User: A phenylalanine sits on a helix beside a strand in my target, an archaeal PPC domain-containing protein. How does this nanobody meet that site?

Target: MSTNYTVILDDNEDIFSALETFAKENEITYGMIISAKGAIKHFDIISHGQRGTVEKINYKREFEVNALSGKIDVKDGGIRIKMNALVSSSGFTPITGELLNGKVAGSLQIVIRKVDMKKMIEA

Starting nanobody: QVQLVESGGGLVQTGGSLRLSCAASGRTFSDLNMGWFRQAPGKEREFVSSIRPSSGRTFYANSVKGRFTISRDNAKNTVYLQMNSLKAEDTAVYYCAAAGRYVLISADNQNTMYWGQGTQVTVSS

Modelled complex:
């Protein structure tokens, strides 16, 4: 059984801290990050260059979030959040990679599906 | 768990005003998104208005914009809906709704929200 939440974050909120609080408040032990719309700023992203190079890049300016996917689960007694983002800004080639941190620019809505693992395995 | 109790409904003439109240308990009120929905006989429950906990930003359905005002009083754990210039089409049961700090109040995700029992508003000509 699953429940879809639409999470809404305001300008300047720290994305990972807010999602951690959301997950704790809603007792999410496994969640899927489905989509998002809005913008982010002041973020680090790990991108893969040509031929498999890996690069951590910091962006301070605002980028529109075109896609967001990932998961929320529990690891070592704590909430773990892993996300991949596709982001864009006018005049830039779109950027894709693992989002490590960031703040909301203006507004950000994220669709998250809570999955109740107990009901799925106790049958 | 959140308990919501509405009050202030009643019978009013077209052009009149009513103020609805909703008292909340069971969680820290200043962390809750609060809102109002309404349901007329034979129709689906529809969004009316909402107010965010931190920013205090408000949202309104187009049909009530300019006539209804949502507000909150965190010291009293209460959200209000001031309804002015009432019309016959505003006749409905009005429901208080609440959602967690980061959860959007939306007609599409009613199962993620807490609901009051409803209060009847009847607008007569």
């Amino acid at each position: 059984m699953s429940t879809n939440y639409t999470v809404i974050l305001d300008d300047n909120e720290d994305i990972f801290s807010a999602l951690e609080t959301f997950a704790k408040e809603n007792e999410i032990t496994y969640g899927m990050i489905i989509s998002a719309k809005g913008a982010i700023k002041h973020f680090d992203i790990i991108s893969h260059g040509q031929r498999g190079t890996v690069e951590k890049i910091n962006y301070k300016r605002e980028f529109e979030v075109n896609a967001l996917s990932g998961k929320i689960d529990v690891k070592d007694g704590g909430i773990r959040i892993k996300m991949n983002a596709l982001v864009s800004s006018s005049g830039f080639t779109p950027i894709t990679g693992e989002l490590l941190n960031g703040k909301v620019a203006g507004s950000l809505q994220i669709v998250i599906r809570k999955v109740d693992m107990k009901k799925m395995i106790e049958a | 768990q959140v308990q919501l109790v509405e009050s202030g409904g009643g019978l009013v003439q077209t052009g009149g005003s009513l103020r609805l109240s909703c008292a909340a308990s069971g969680r820290t009120f200043s962390d809750l998104n609060m809102g109002w929905f309404r349901q007329a006989p034979g129709k689906e429950r529809e969004f009316v208005s909402s107010i965010r906990p931190s920013s205090g930003r408000t949202f309104y359905a187009n049909s009530v914009k300019g006539r209804f005002t949502i507000s909150r009083d965190n010291a009293k754990n209460t959200v209000y809906l001031q309804m002015n210039s009432l019309k016959a089409e505003d006749t409905a049961v009005y429901y208080c709704a609440a959602a967690g700090r980061y959860v959007l109040i939306s007609a599409d995700n009613q199962n993620t929200m807490y609901w009051g029992q409803g209060t009847q508003v009847t607008v007569s000509s």

Advisor: Its CDR3 pairs backbone to backbone with the target's strand at T6 and I8 and reaches that phenylalanine, F22, while CDR2 meets the target's D10. Numbering is sequential along each chain. All structures and binding outcomes here are computed, not measured.

User: The first working design is that nanobody. What does Y102S+V103G do in CDR3?

Advisor: Y102 pairs with the target's I8 backbone and lies against L9, A18, T21 and F22, while V103 touches the target's Y5 and F22. Predicted binding is far weaker, with no reliable pose. Shrinking both probably leaves this hydrophobic patch uncovered.

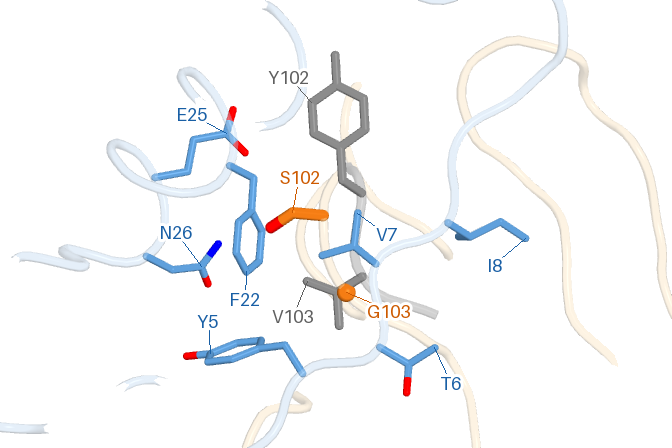
Y102S+V103G overlaid on the earlier pose, with old side chains gray, new ones orange and target residues, including Y5, I8 and F22, blue. Throughout, dashed lines are the polar contacts of just the one model drawn; the text goes by what most predictions agree on, which may be fewer bonds.

User: And R101H+L104F+N111Q?

Advisor: R101 grazes the target's T21 and E25, and N111 its T3; L104 pairs with the target's T6 backbone and touches I8. Predicted affinity falls. F104 keeps those contacts and adds the target's Q109, while F59 gains the target's I8 and Y102 hydrogen-bonds to its E13. These contacts don't explain the decline.

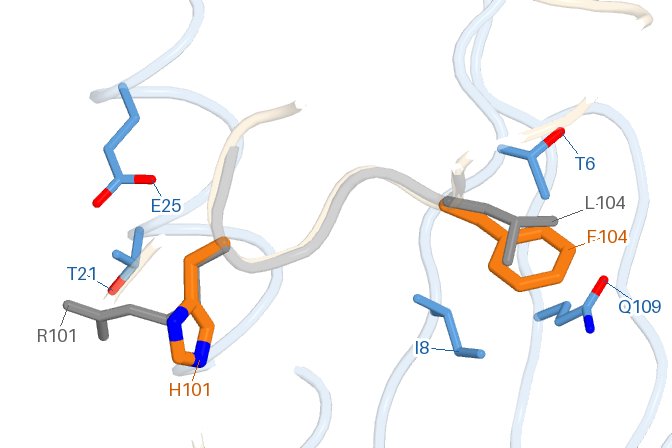
L104F and R101H near the target's T6, I8, E25 and Q109.

User: What about R27E+Y102N?

Advisor: R27, in CDR1, only brushes the target's E25, whereas Y102 spans strand and helix. Predicted binding is much weaker, and placement becomes uncertain. Losing the ring is the likelier cause, though a new negative charge near the target's E25 could contribute.

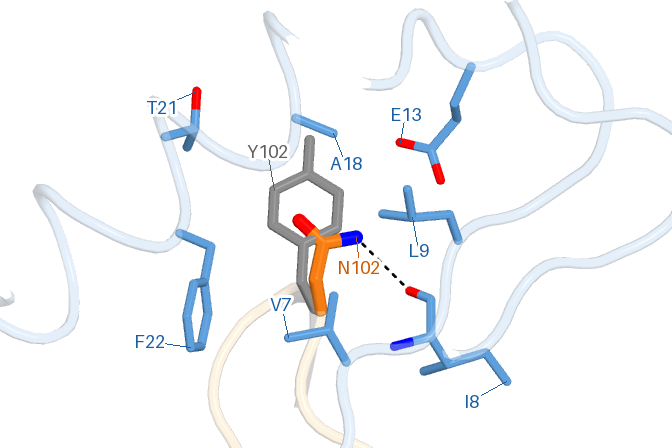
Y102N beside the target's I8, L9, A18 and F22.

User: How does R52E+N109E fare?

Advisor: R52, in CDR2, touches the target's I8 and forms a salt bridge with D10; N109 hydrogen-bonds to the target's T6. This mutant's predicted affinity falls. E52 puts like charge beside the target's D10, and E109 merely skims its N4. Repulsion and the lost hydrogen bond may both matter.

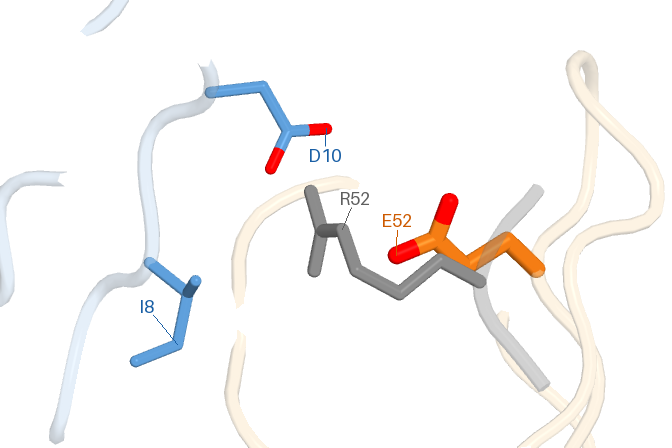
R52E with the target's I8 and D10.

User: Suppose we take R52L+Y102I+L104N.

Advisor: These positions hold the target's D10, its helix and its strand, respectively. Predicted affinity falls sharply, and no dependable pose emerges. Leucine cannot form the salt bridge, and the other replacements probably give up hydrophobic contact.

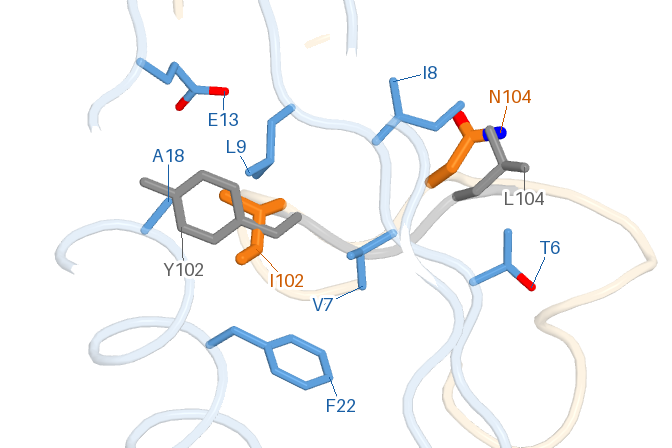
Y102I+L104N near the target's T6, I8 and F22.

User: What happens with S54G+Y102A+T112Y?

Advisor: S54 has no steady contact, Y102 covers the hydrophobic patch, and T112 rests against the target's Y5. Predicted binding is far weaker, with the complex unresolved. Alanine probably leaves a gap where the ring was.

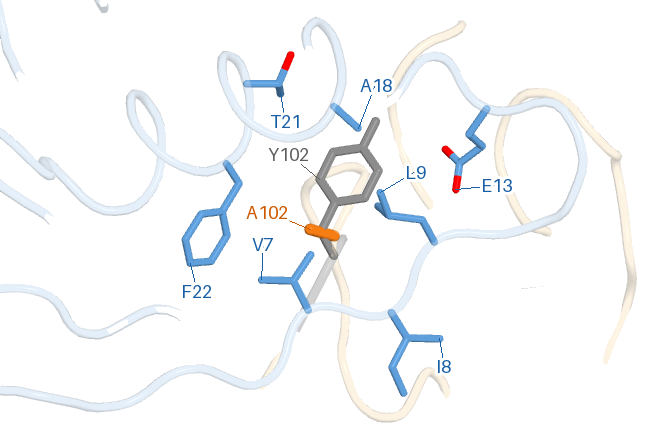
Y102A facing the target's L9, A18, T21 and F22.

User: And R57G+Y102T+L104I?

Advisor: R57 lightly contacts the target's D10 and G106, while Y102 and L104 pair with its strand. There is a steep fall in predicted affinity and no trustworthy pose. Threonine and isoleucine suit strands, but threonine probably cannot reach across to the helix.

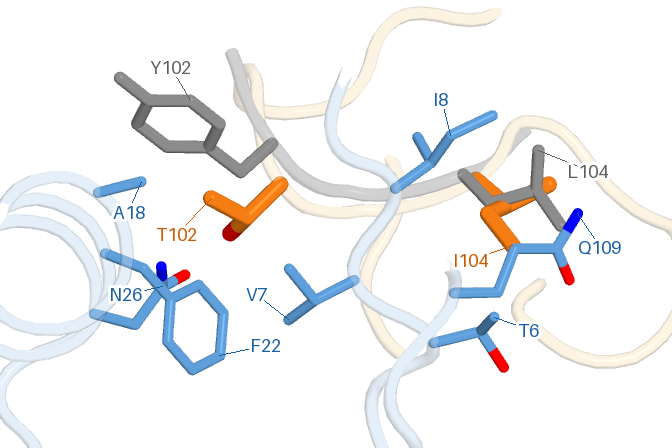
Y102T+L104I overlaid on the earlier pose, near the target's T6, I8 and F22.

User: What does V103L+L104T give?

Advisor: V103 sits against the target's Y5 and F22, and L104 against its T6 and I8. Predicted binding is much weaker, and the nanobody finds no settled position even with Y102 intact. Leucine may crowd the valine's space, or threonine may cover too little strand.

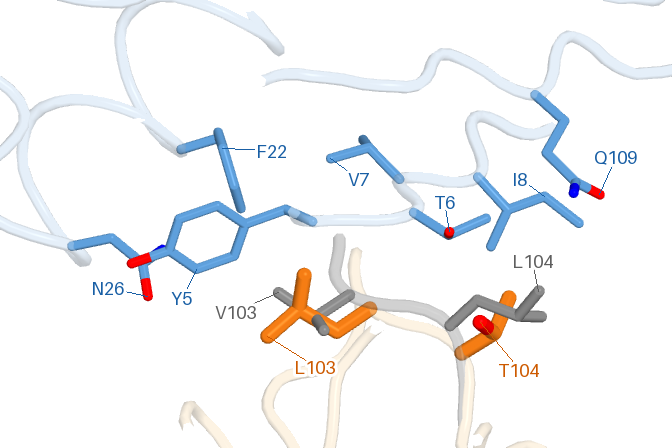
V103L+L104T beside the target's Y5, T6, I8 and F22.

User: How about G100L+L104K?

Advisor: G100 makes no lasting contact, and L104 lies along the target's T6 and I8. Predicted binding is stronger, so this becomes the working design. L100 now touches the target's E25. K104 retains the strand contacts and hydrogen-bonds to the target's Q109. Y102 gains a hydrogen bond to the target's E13, while N109 loses its bond to T6. Lysine's hydrocarbon stem and polar tip plausibly suit this spot, but either mutation could drive the gain.

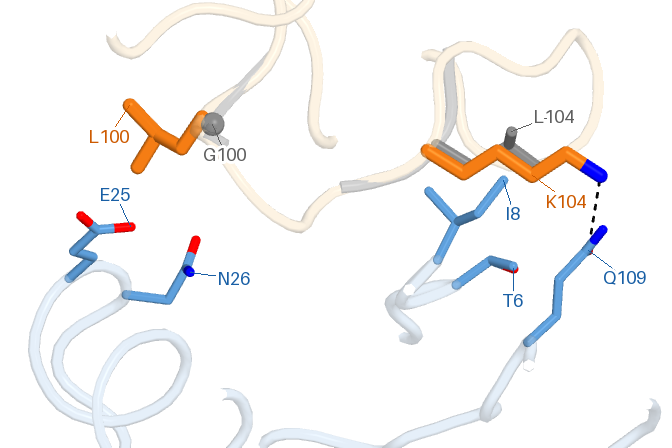
L104K and G100L with the target's T6, I8, E25 and Q109.

User: From there, what does R101Q+Y102W do?

Advisor: R101 now forms a salt bridge with the target's E25, and Y102 bonds to its E13 while covering the patch. Predicted affinity falls a long way, leaving the pose in doubt. Glutamine removes the charge, and tryptophan lacks the hydroxyl and may be too bulky.

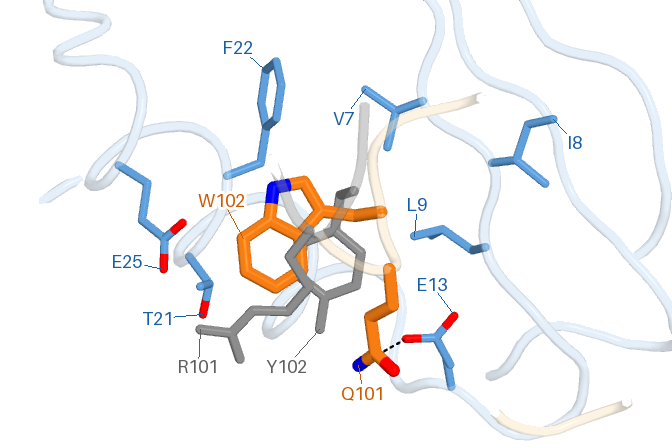
Y102W and R101Q near the target's E13, F22 and E25.

User: And Q110E+N111E+T112K, later in CDR3?

Advisor: Q110 has no stable contact, N111 grazes the target's T3, and T112 touches its Y5. Predicted affinity rises, and all three mutations join the working design. K112 keeps the target's Y5 and hydrogen-bonds to T3 and the N4 backbone. N109 now bonds to the target's T6 backbone, though R101 loosens from E25. Neither glutamate makes steady contact, so lysine's reach is the likeliest explanation, although it isn't tested alone.

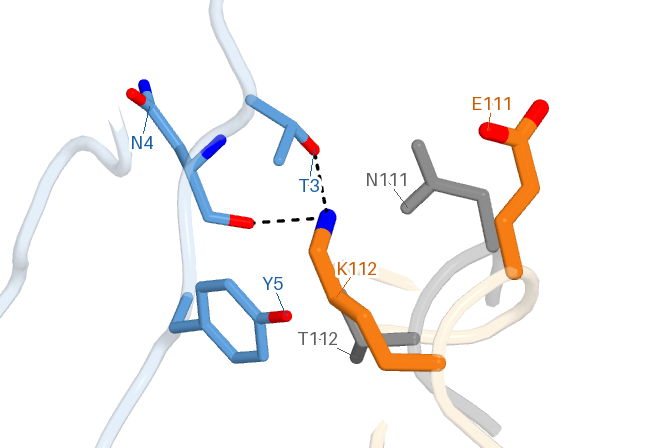
T112K and N111E beside the target's T3, N4 and Y5.

User: What about R101N+Y102A+N109R?

Advisor: R101 only brushes the target's I8 and E25, Y102 occupies the patch, and N109 holds the target's T6 backbone. Predicted binding is far weaker, without a credible pose. The missing ring probably costs most, and arginine may fit poorly against the strand.

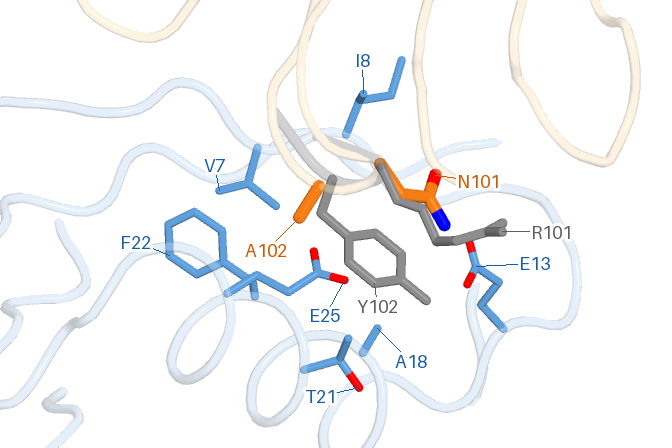
Y102A and R101N overlaid on the earlier pose, near the target's I8, F22 and E25.

User: How does S55V+R101G+K112R come out?

Advisor: S55, in CDR2, hydrogen-bonds to the target's D10, R101 makes glancing contacts, and K112 grips the target's T3, N4 and Y5. Predicted affinity falls steeply, and no clear arrangement survives. Valine cannot donate serine's hydrogen bond, glycine may loosen the loop, and arginine may not fit where lysine does.

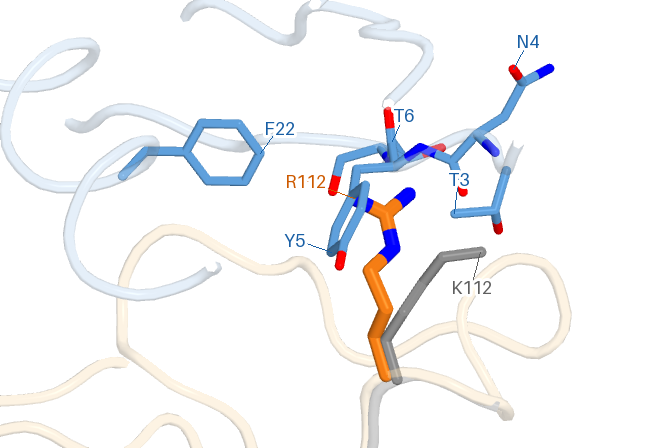
K112R overlaid on the earlier pose, by the target's T3, N4 and Y5.

User: And R52N+Y102I?

Advisor: R52 now bonds to the target's I8 backbone as well as D10, and Y102 bridges strand and helix. Much weaker binding is predicted, with placement unreliable. Asparagine lacks the charge, and isoleucine, though hydrophobic, probably cannot replace a flat ring.

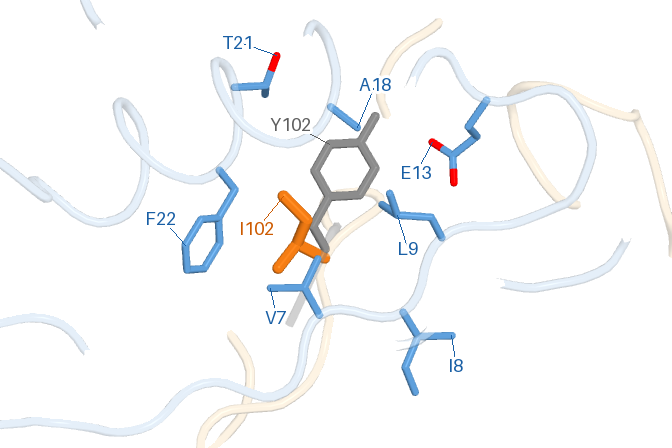
Y102I among the target's I8, L9, A18 and F22.

User: What does S55V+Y102N do?

Advisor: S55 bonds to the target's D10, and Y102 to its E13 beside the patch. Predicted affinity falls heavily, and the pose is indeterminate. Both hydroxyls disappear, and short, polar asparagine seems ill suited to the patch.

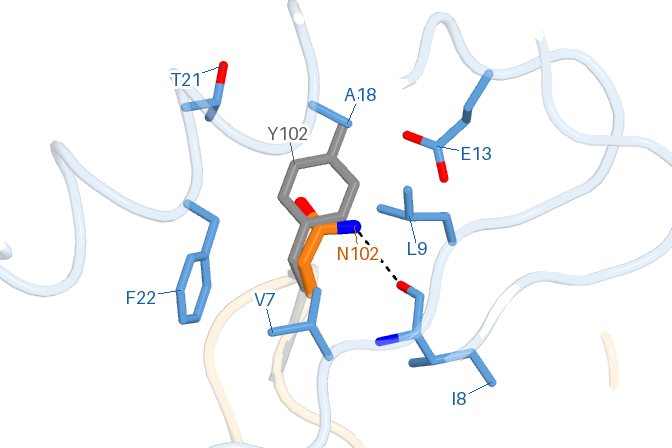
Y102N near the target's L9, E13 and F22.

User: How about S55R+Y102M+V103Y?

Advisor: S55 contacts the target's D10, while Y102 and V103 share its F22. Predicted binding is far weaker, with no convincing complex. Arginine could in principle pair with the target's D10, but moving the ring one position along probably spoils the fit.

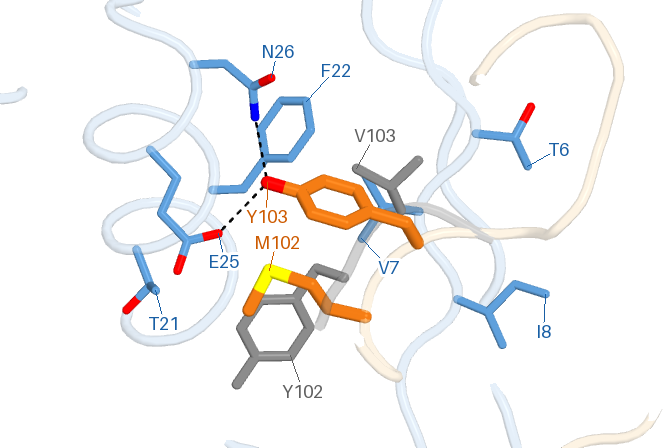
Y102M+V103Y beside the target's I8, T21 and F22.

User: And Y102K+K104S+K112L?

Advisor: Y102 covers the patch, K104 reaches the target's Q109, and K112 bonds to its T3 and N4. The fall in predicted affinity is large, and the pose is uncertain. Charge on a hydrophobic patch is probably costly, and serine and leucine likely forfeit the lysines' hydrogen bonds.

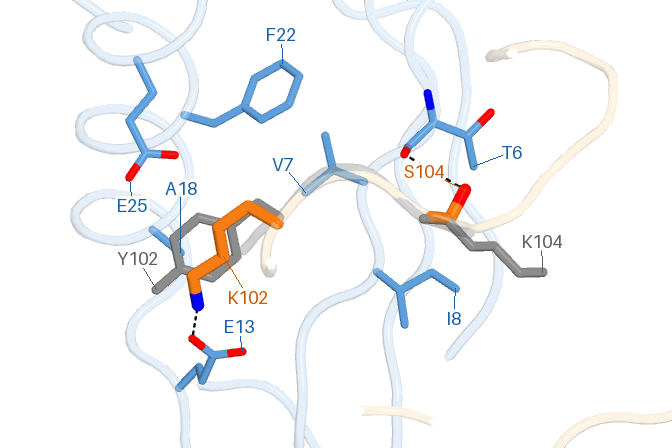
Y102K+K104S near the target's T6, I8, E13 and F22.

User: Which design is best overall, and what does this target want?

Advisor: The best carries G100L+L104K+Q110E+N111E+T112K. Its predicted binding is far stronger than the starting nanobody's, and its modelled interface is confident.

Final nanobody: QVQLVESGGGLVQTGGSLRLSCAASGRTFSDLNMGWFRQAPGKEREFVSSIRPSSGRTFYANSVKGRFTISRDNAKNTVYLQMNSLKAEDTAVYYCAAALRYVKISADNEEKMYWGQGTQVTVSS

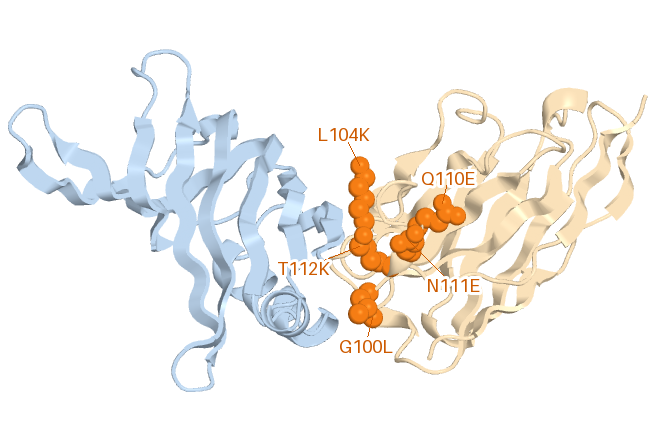
The final complex, target pale blue and nanobody pale orange, with mutated side chains as orange spheres.

The predictions favor a CDR3 that pairs with the target's T6 and I8 backbone, with Y102 covering its L9, A18, T21 and F22 and compact V103 against its Y5 and F22. Every mutant replacing Y102 has far weaker predicted binding, although each also changes something else.

Around that core, they favor long side chains with polar tips: K104 toward the target's Q109, and K112 toward its T3 and N4. L100 adds contact with the target's E25, and N109 bonds to its T6. The target's D10 suits a positive charge and a small hydrogen-bond donor, supplied by R52 and S55. They argue against negative charge facing that aspartate, replacing Y102, or changing the size of V103.